Designing a minibinder against caspase recruitment domain-containing protein 19

The target, caspase recruitment domain-containing protein 19: MTDLDDYHEQLQKDAHFLCSDQRMDTELVDRLVLQLNRIYPQILSDKEAHRFRNQSVPTKVRLAELLKHLNEKGEESCHEFYRGLHIHAEDIYYSLPSRVRQRGENT

The starting binder, 79 residues long: HMSRRMRRRMRRMLRRIKRILMRLLKRLNRMRIAAHRRAEEAAAAGDEEGVAAAERENKELRMMQDMAPELLPMVHRLQ

The site was mostly helical, running from a loop carrying the target's Ile39 and Tyr40, past Glu80, Arg83, His86 and Ile87, to Glu90 and Tyr94. The binder met it with two helices. Every structure and outcome here came from computer prediction, and none from the bench. Each candidate carried substitutions in the incumbent, the best binder up to that point.

Incorporating N29Y and I33V was predicted to reduce affinity. In the first helix, Asn29 had hydrogen-bonded to the target's Gln35 and rested against Ile87. Tyrosine lost that bond and lay against Gln35 and Ile39, while Val33 kept isoleucine's contact with the target's Arg38. The lost hydrogen bond was a plausible cause.

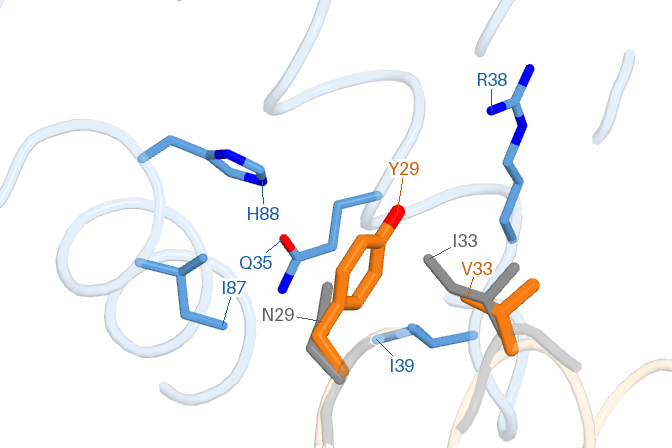
N29Y and I33V near target Gln35, Arg38 and Ile39, with old side chains gray, new ones orange and target residues blue. Each close-up shows one of several predicted models, with close polar atoms joined by dashes; only those that persist from model to model count as bonds in the text.

The K26I and R32Y changes seemed to hurt badly, leaving no reliable predicted pose. Lys26 had only grazed the target's Ile87, but Arg32 had formed a salt bridge with Glu80 and a hydrogen bond to the Tyr40 backbone. Tyrosine could not supply that charge, though either substitution might have been responsible.

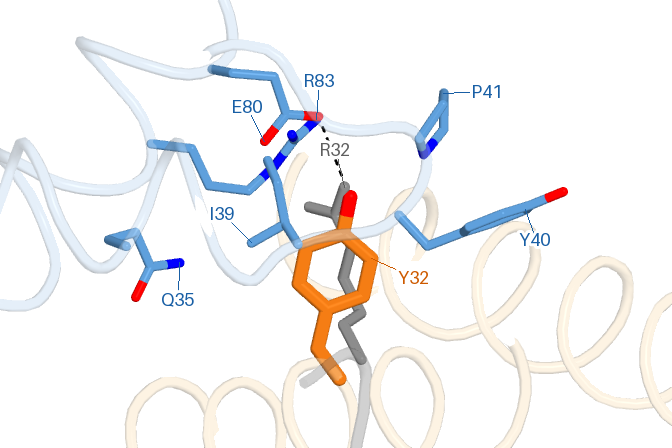
R32Y beside target Ile39, Tyr40, Glu80 and Arg83.

When we introduced P69E and H76W, we saw tighter predicted binding, and this candidate became the incumbent. In the second helix, Pro69 had rested on the target's His86, whereas glutamate hydrogen-bonded to His79 and paired with the positive Arg83. Trp76 kept histidine's contact with the target's Tyr94 and extended its larger ring to Arg103. Both looked useful, but they arrived together.

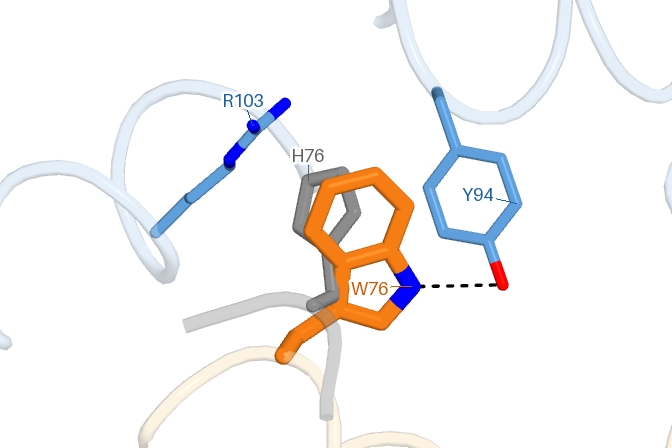
H76W with target Tyr94 and Arg103, the old binder overlaid on the new pose.

With R62N and R77S, predicted affinity went down. Arg62 had made a salt bridge with the target's Glu76, which the short, neutral asparagine could not replace. Position 77 had no lasting contact either way. Farther off, the binder's Lys18 lost its hold on the target's Glu90 and Tyr94.

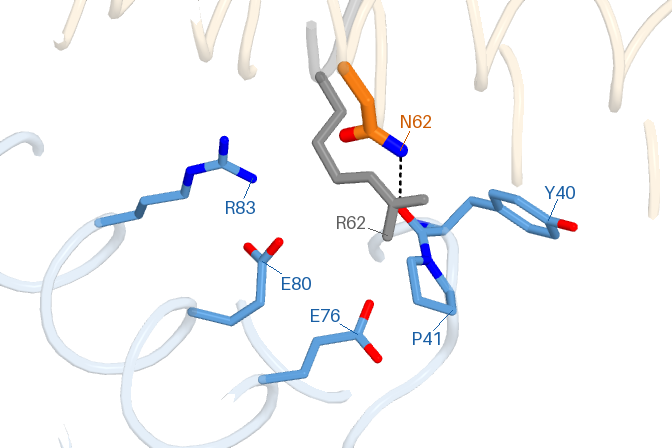
R62N near target Tyr40, Glu76, Glu80 and Arg83.

Following N29S, R32D and I33Y, the complex was predicted to be far less stable, with no dependable pose. These first-helix positions had held the target's Gln35, Glu80 and Arg38, respectively. Aspartate put a negative charge where arginine had paired with Glu80, so repulsion may have contributed.

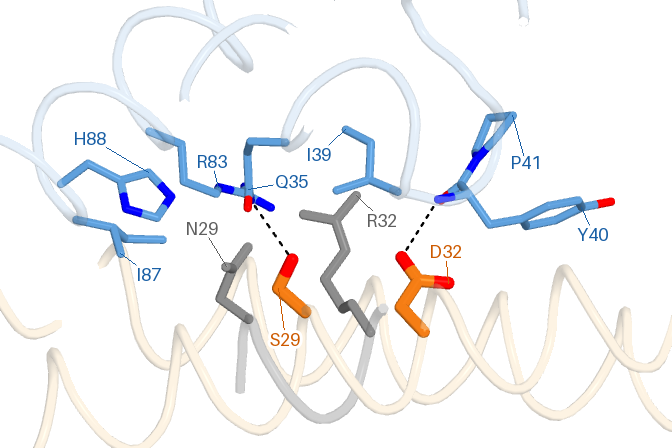
R32D and N29S near target Gln35, Ile39, Tyr40 and Arg83.

For the K26M, I33K and K59W variant, binding was expected to fall far below the incumbent's, and the pose was again uncertain. Lys26 had lain against the target's Ile87 and Ile33 against Arg38, while Lys59 had no regular partner. A lysine beside the positive Arg38 was one possible liability.

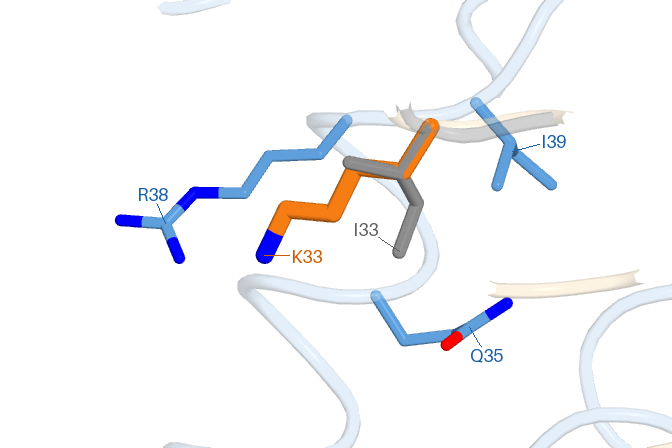
I33K near target Gln35, Arg38 and Ile39, the variant overlaid on the earlier pose.

Incorporating L25N, N29E and R77I was predicted to reduce affinity sharply. Glu29 preserved the hydrogen bond to the target's Gln35, Asn25 settled against Ile87, which leucine had only brushed, and Ile77 reached Arg103. The binder's Lys18 left Tyr94, but the contacts hardly explained so large a drop. Placing polar or charged groups against the hydrophobic Ile87 may have been costly.

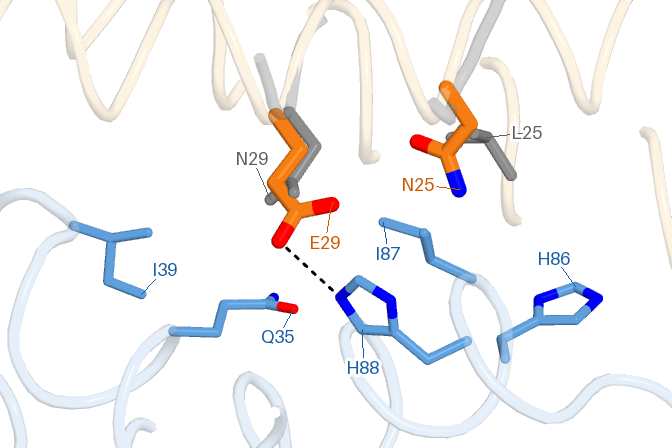
N29E and L25N near target Gln35, His86 and Ile87.

The H36N, E55R and M63A changes seemed to help predicted binding, and all were carried forward. His36 had leaned on the target's Arg38, Ile39 and Tyr40. The smaller asparagine still touched Ile39 and Tyr40, and its amide hydrogen-bonded to the Arg38 backbone. Position 55 stayed against Tyr40 despite its reversed charge, and position 63 stayed clear of the target. The new bond was an appealing explanation, though it was not isolated.

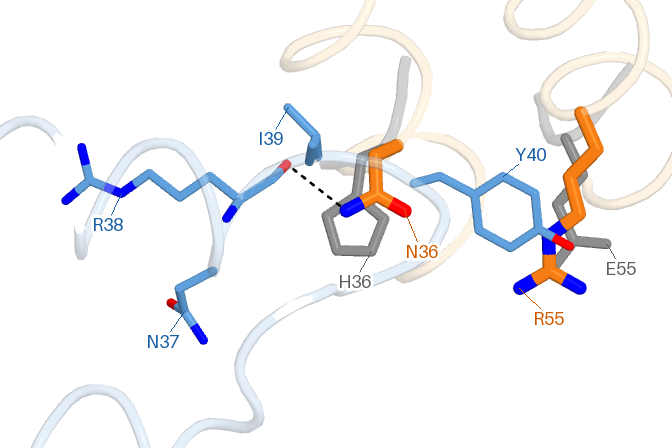
H36N and E55R beside target Arg38, Ile39 and Tyr40.

When we introduced N29R, N36R and W76F, predicted binding became much looser, and no convincing pose emerged. Long, positive side chains replaced the compact amides bonded to the target's Gln35 and Arg38, while the ring facing Tyr94 and Arg103 shrank. Crowding and repulsion near Arg38 were reasonable suspects.

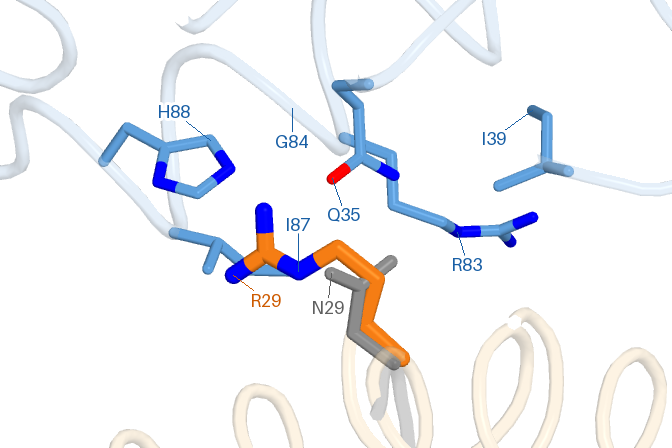
N29R near target Gln35, Ile39 and Ile87, the variant overlaid on the earlier pose.

With K18E and I33V, predicted affinity stayed about flat, and the incumbent remained. Glu18 gave up lysine's salt bridge with the target's Glu90 and only skimmed Tyr94, while Val33 drew back from Arg38. Apparently neither original contact was essential.

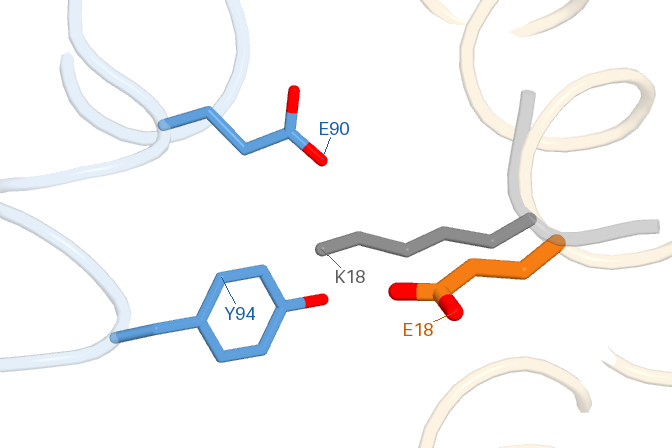
K18E beside target Glu90 and Tyr94.

Following E40Q and W76H, the modelled complex was about equally stable, so neither was kept. The binder's position 40 had no persistent contact, and His76 retained the target's Tyr94 while losing Arg103. This near-reversal suggested that Glu69 had supplied much of the earlier gain from P69E and H76W.

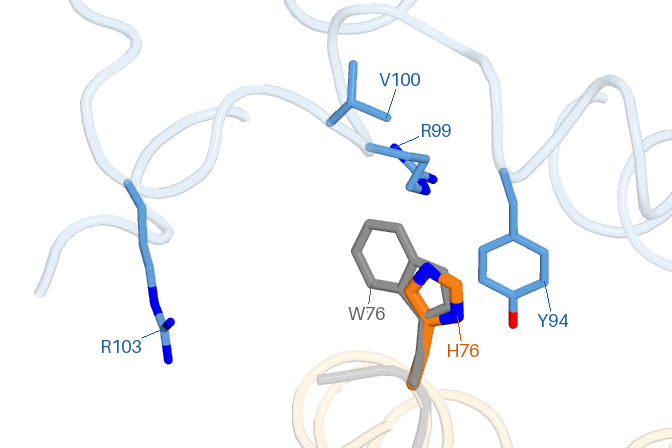
W76H near target Tyr94, Arg99 and Arg103.

For the V51L and P73A variant, binding was expected to rise, and it became the incumbent. Neither second-helix position held the target before or after. Elsewhere, the binder's Leu25 settled onto the target's His86 and Ile87, and Glu69 onto Arg83. Proline lacks the backbone hydrogen that a helix uses, so alanine may have improved the seating, although Leu51 could also have contributed.

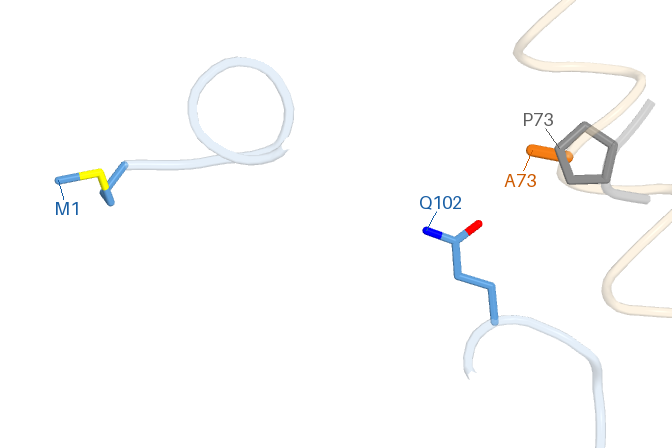
P73A with target Met1 and Gln102.

Incorporating N36K and W76L was predicted to reduce affinity greatly, and the binder shifted. Lys36 abandoned the target's loop around Arg38 and merely grazed His86. In the incumbent, Trp76 now lay against the target's Tyr94, Arg99, Gln102 and Arg103 and hydrogen-bonded to the Arg99 backbone, but leucine held none of these. Both ends of the interface appeared to have lost their grip.

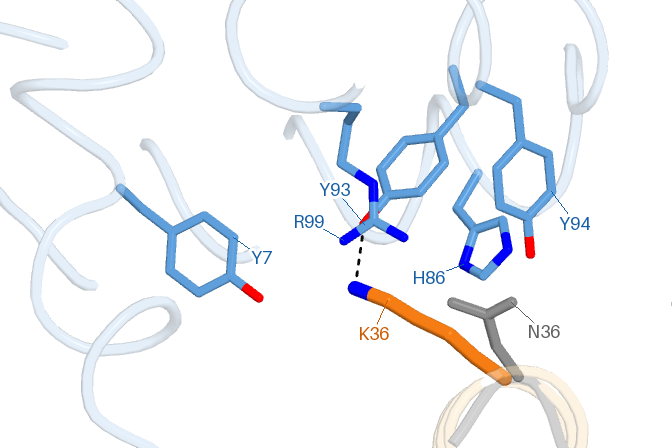
N36K with target His86, Tyr94 and Arg99, the old binder overlaid on the new pose.

The K18Y, L25W and R55W changes seemed to hurt predicted binding severely. Yet Tyr18 traded its salt bridge for hydrogen bonds to the target's His86, Glu90 and Tyr94, Trp25 added Arg83 to leucine's contacts, and Trp55 stayed on Tyr40. Meanwhile the binder's Leu72 left His86, and Trp76 lost its backbone bond. The bulky rings may have unseated the second helix.

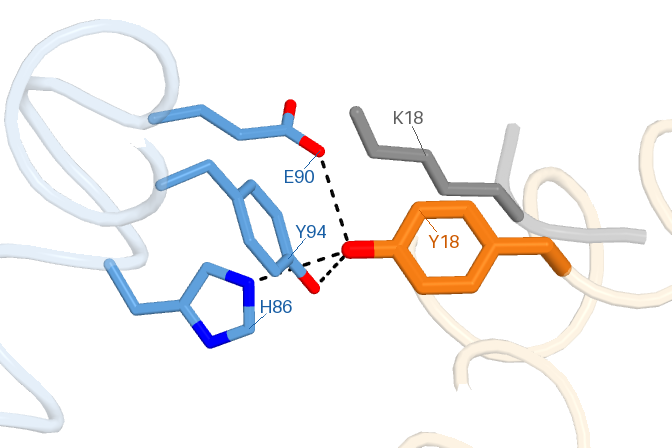
K18Y beside target His86, Glu90 and Tyr94.

When we introduced N36Q and R77N, predicted binding held roughly steady, and the incumbent stayed. Gln36 kept the target's Ile39 and Tyr40 but lost the bond to the Arg38 backbone. Asn77 hydrogen-bonded to the target's Asn106, where arginine had only brushed Gln102 and Arg103. Either the bond at position 36 was dispensable or the new one compensated.

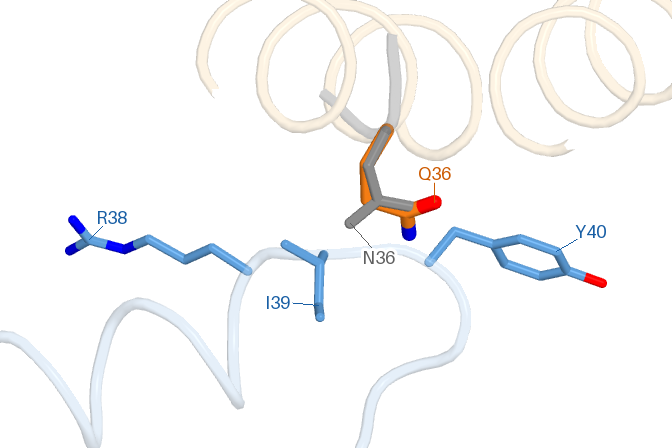
N36Q beside target Arg38, Ile39 and Tyr40.

With R55E and W76L, predicted affinity declined. Glu55 still touched the target's Tyr40, but Leu76 kept only Tyr94, and the binder's Leu25 slipped off His86 and Ile87. Since histidine had earlier served at position 76, lost size alone seemed an incomplete explanation. A flat ring with a hydrogen-bond donor may have mattered, as might the charge at position 55.

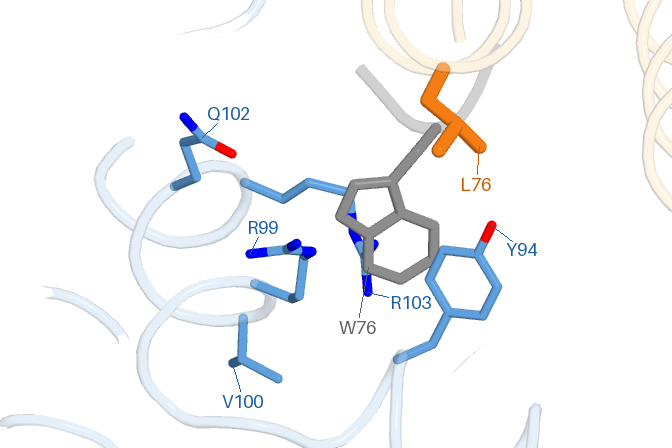
W76L near target Tyr94, Arg99, Gln102 and Arg103.

Following K26R, N36K and W76F, the complex was predicted to be much less stable, with no trustworthy pose. The side chain against the target's Ile87 grew, a positive charge again replaced the amide near Arg38, and phenylalanine lacked tryptophan's donor for the Arg99 backbone. Their separate effects could not be untangled.

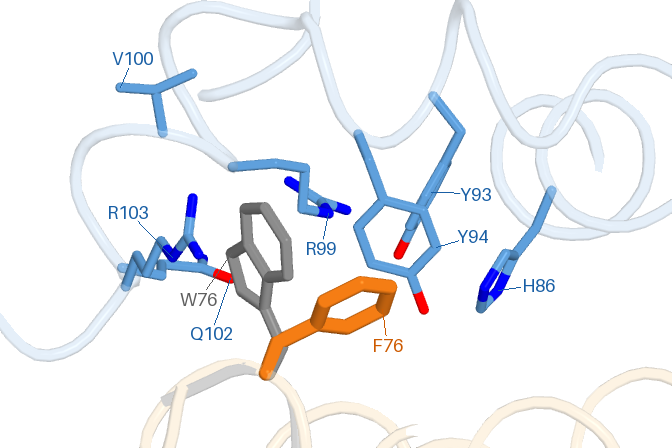
W76F near target Tyr94, Arg99 and Arg103, the variant overlaid on the earlier pose.

For the R32I, Q65D and R77Y variant, binding was expected to stay about level, so it was not adopted. Ile32 gave up arginine's bonds to the target's Glu80 and Tyr40 but nestled against Ile39 and Tyr40, and it removed a positive charge near Arg83. Asp65 turned glutamine's contact with Arg83 into a salt bridge, while Tyr77 just brushed the target's Glu105. Arg32 was thus replaceable, perhaps because these gains offset its loss.

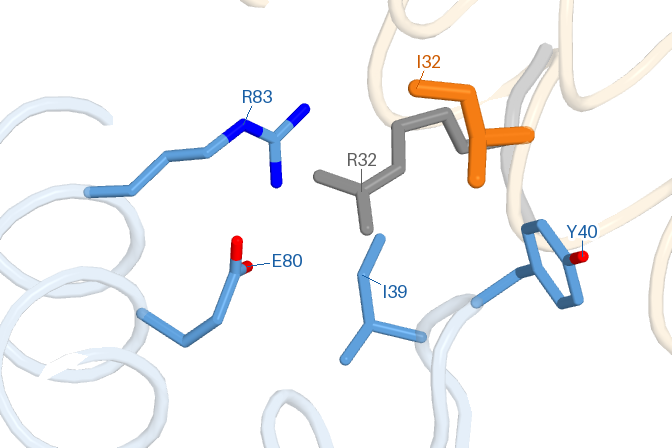
R32I near target Ile39, Tyr40, Glu80 and Arg83.

The best design overall carried H36N, V51L, E55R, M63A, P69E, P73A and H76W. It had a confidently modelled interface and was predicted to bind far better than the start.

Its sequence: HMSRRMRRRMRRMLRRIKRILMRLLKRLNRMRIAANRRAEEAAAAGDEEGLAAARRENKELRAMQDMAEELLAMVWRLQ

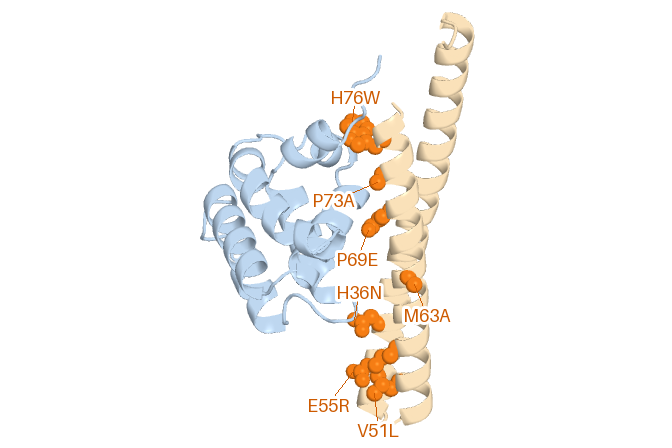
The final complex, with the target pale blue, the binder pale orange and the side chains that differ from the start as orange spheres.

What the predictions favored was acidic side chains around the target's Arg83, from the binder's Asp66 and Glu69, with Arg32 and Arg62 answering the target's Glu80 and Glu76. They favored neutral amides at binder position 29, facing Gln35, and at 36, facing the Tyr40 loop. Leu25 and Lys26 suited the patch around the target's Ile87, and tryptophan or histidine at 76 suited Tyr94. Alanine at 73, together with Leu51, appeared to help indirectly.

Binder positions 18, 32 and 77 allowed some freedom. The predictions disfavored candidates with a positive charge near the target's Arg38, several bulky rings added at once, leucine or phenylalanine at 76, or any of the replacements tried at 25, 26 and 29. Because substitutions always came in groups, each of these preferences remained an inference.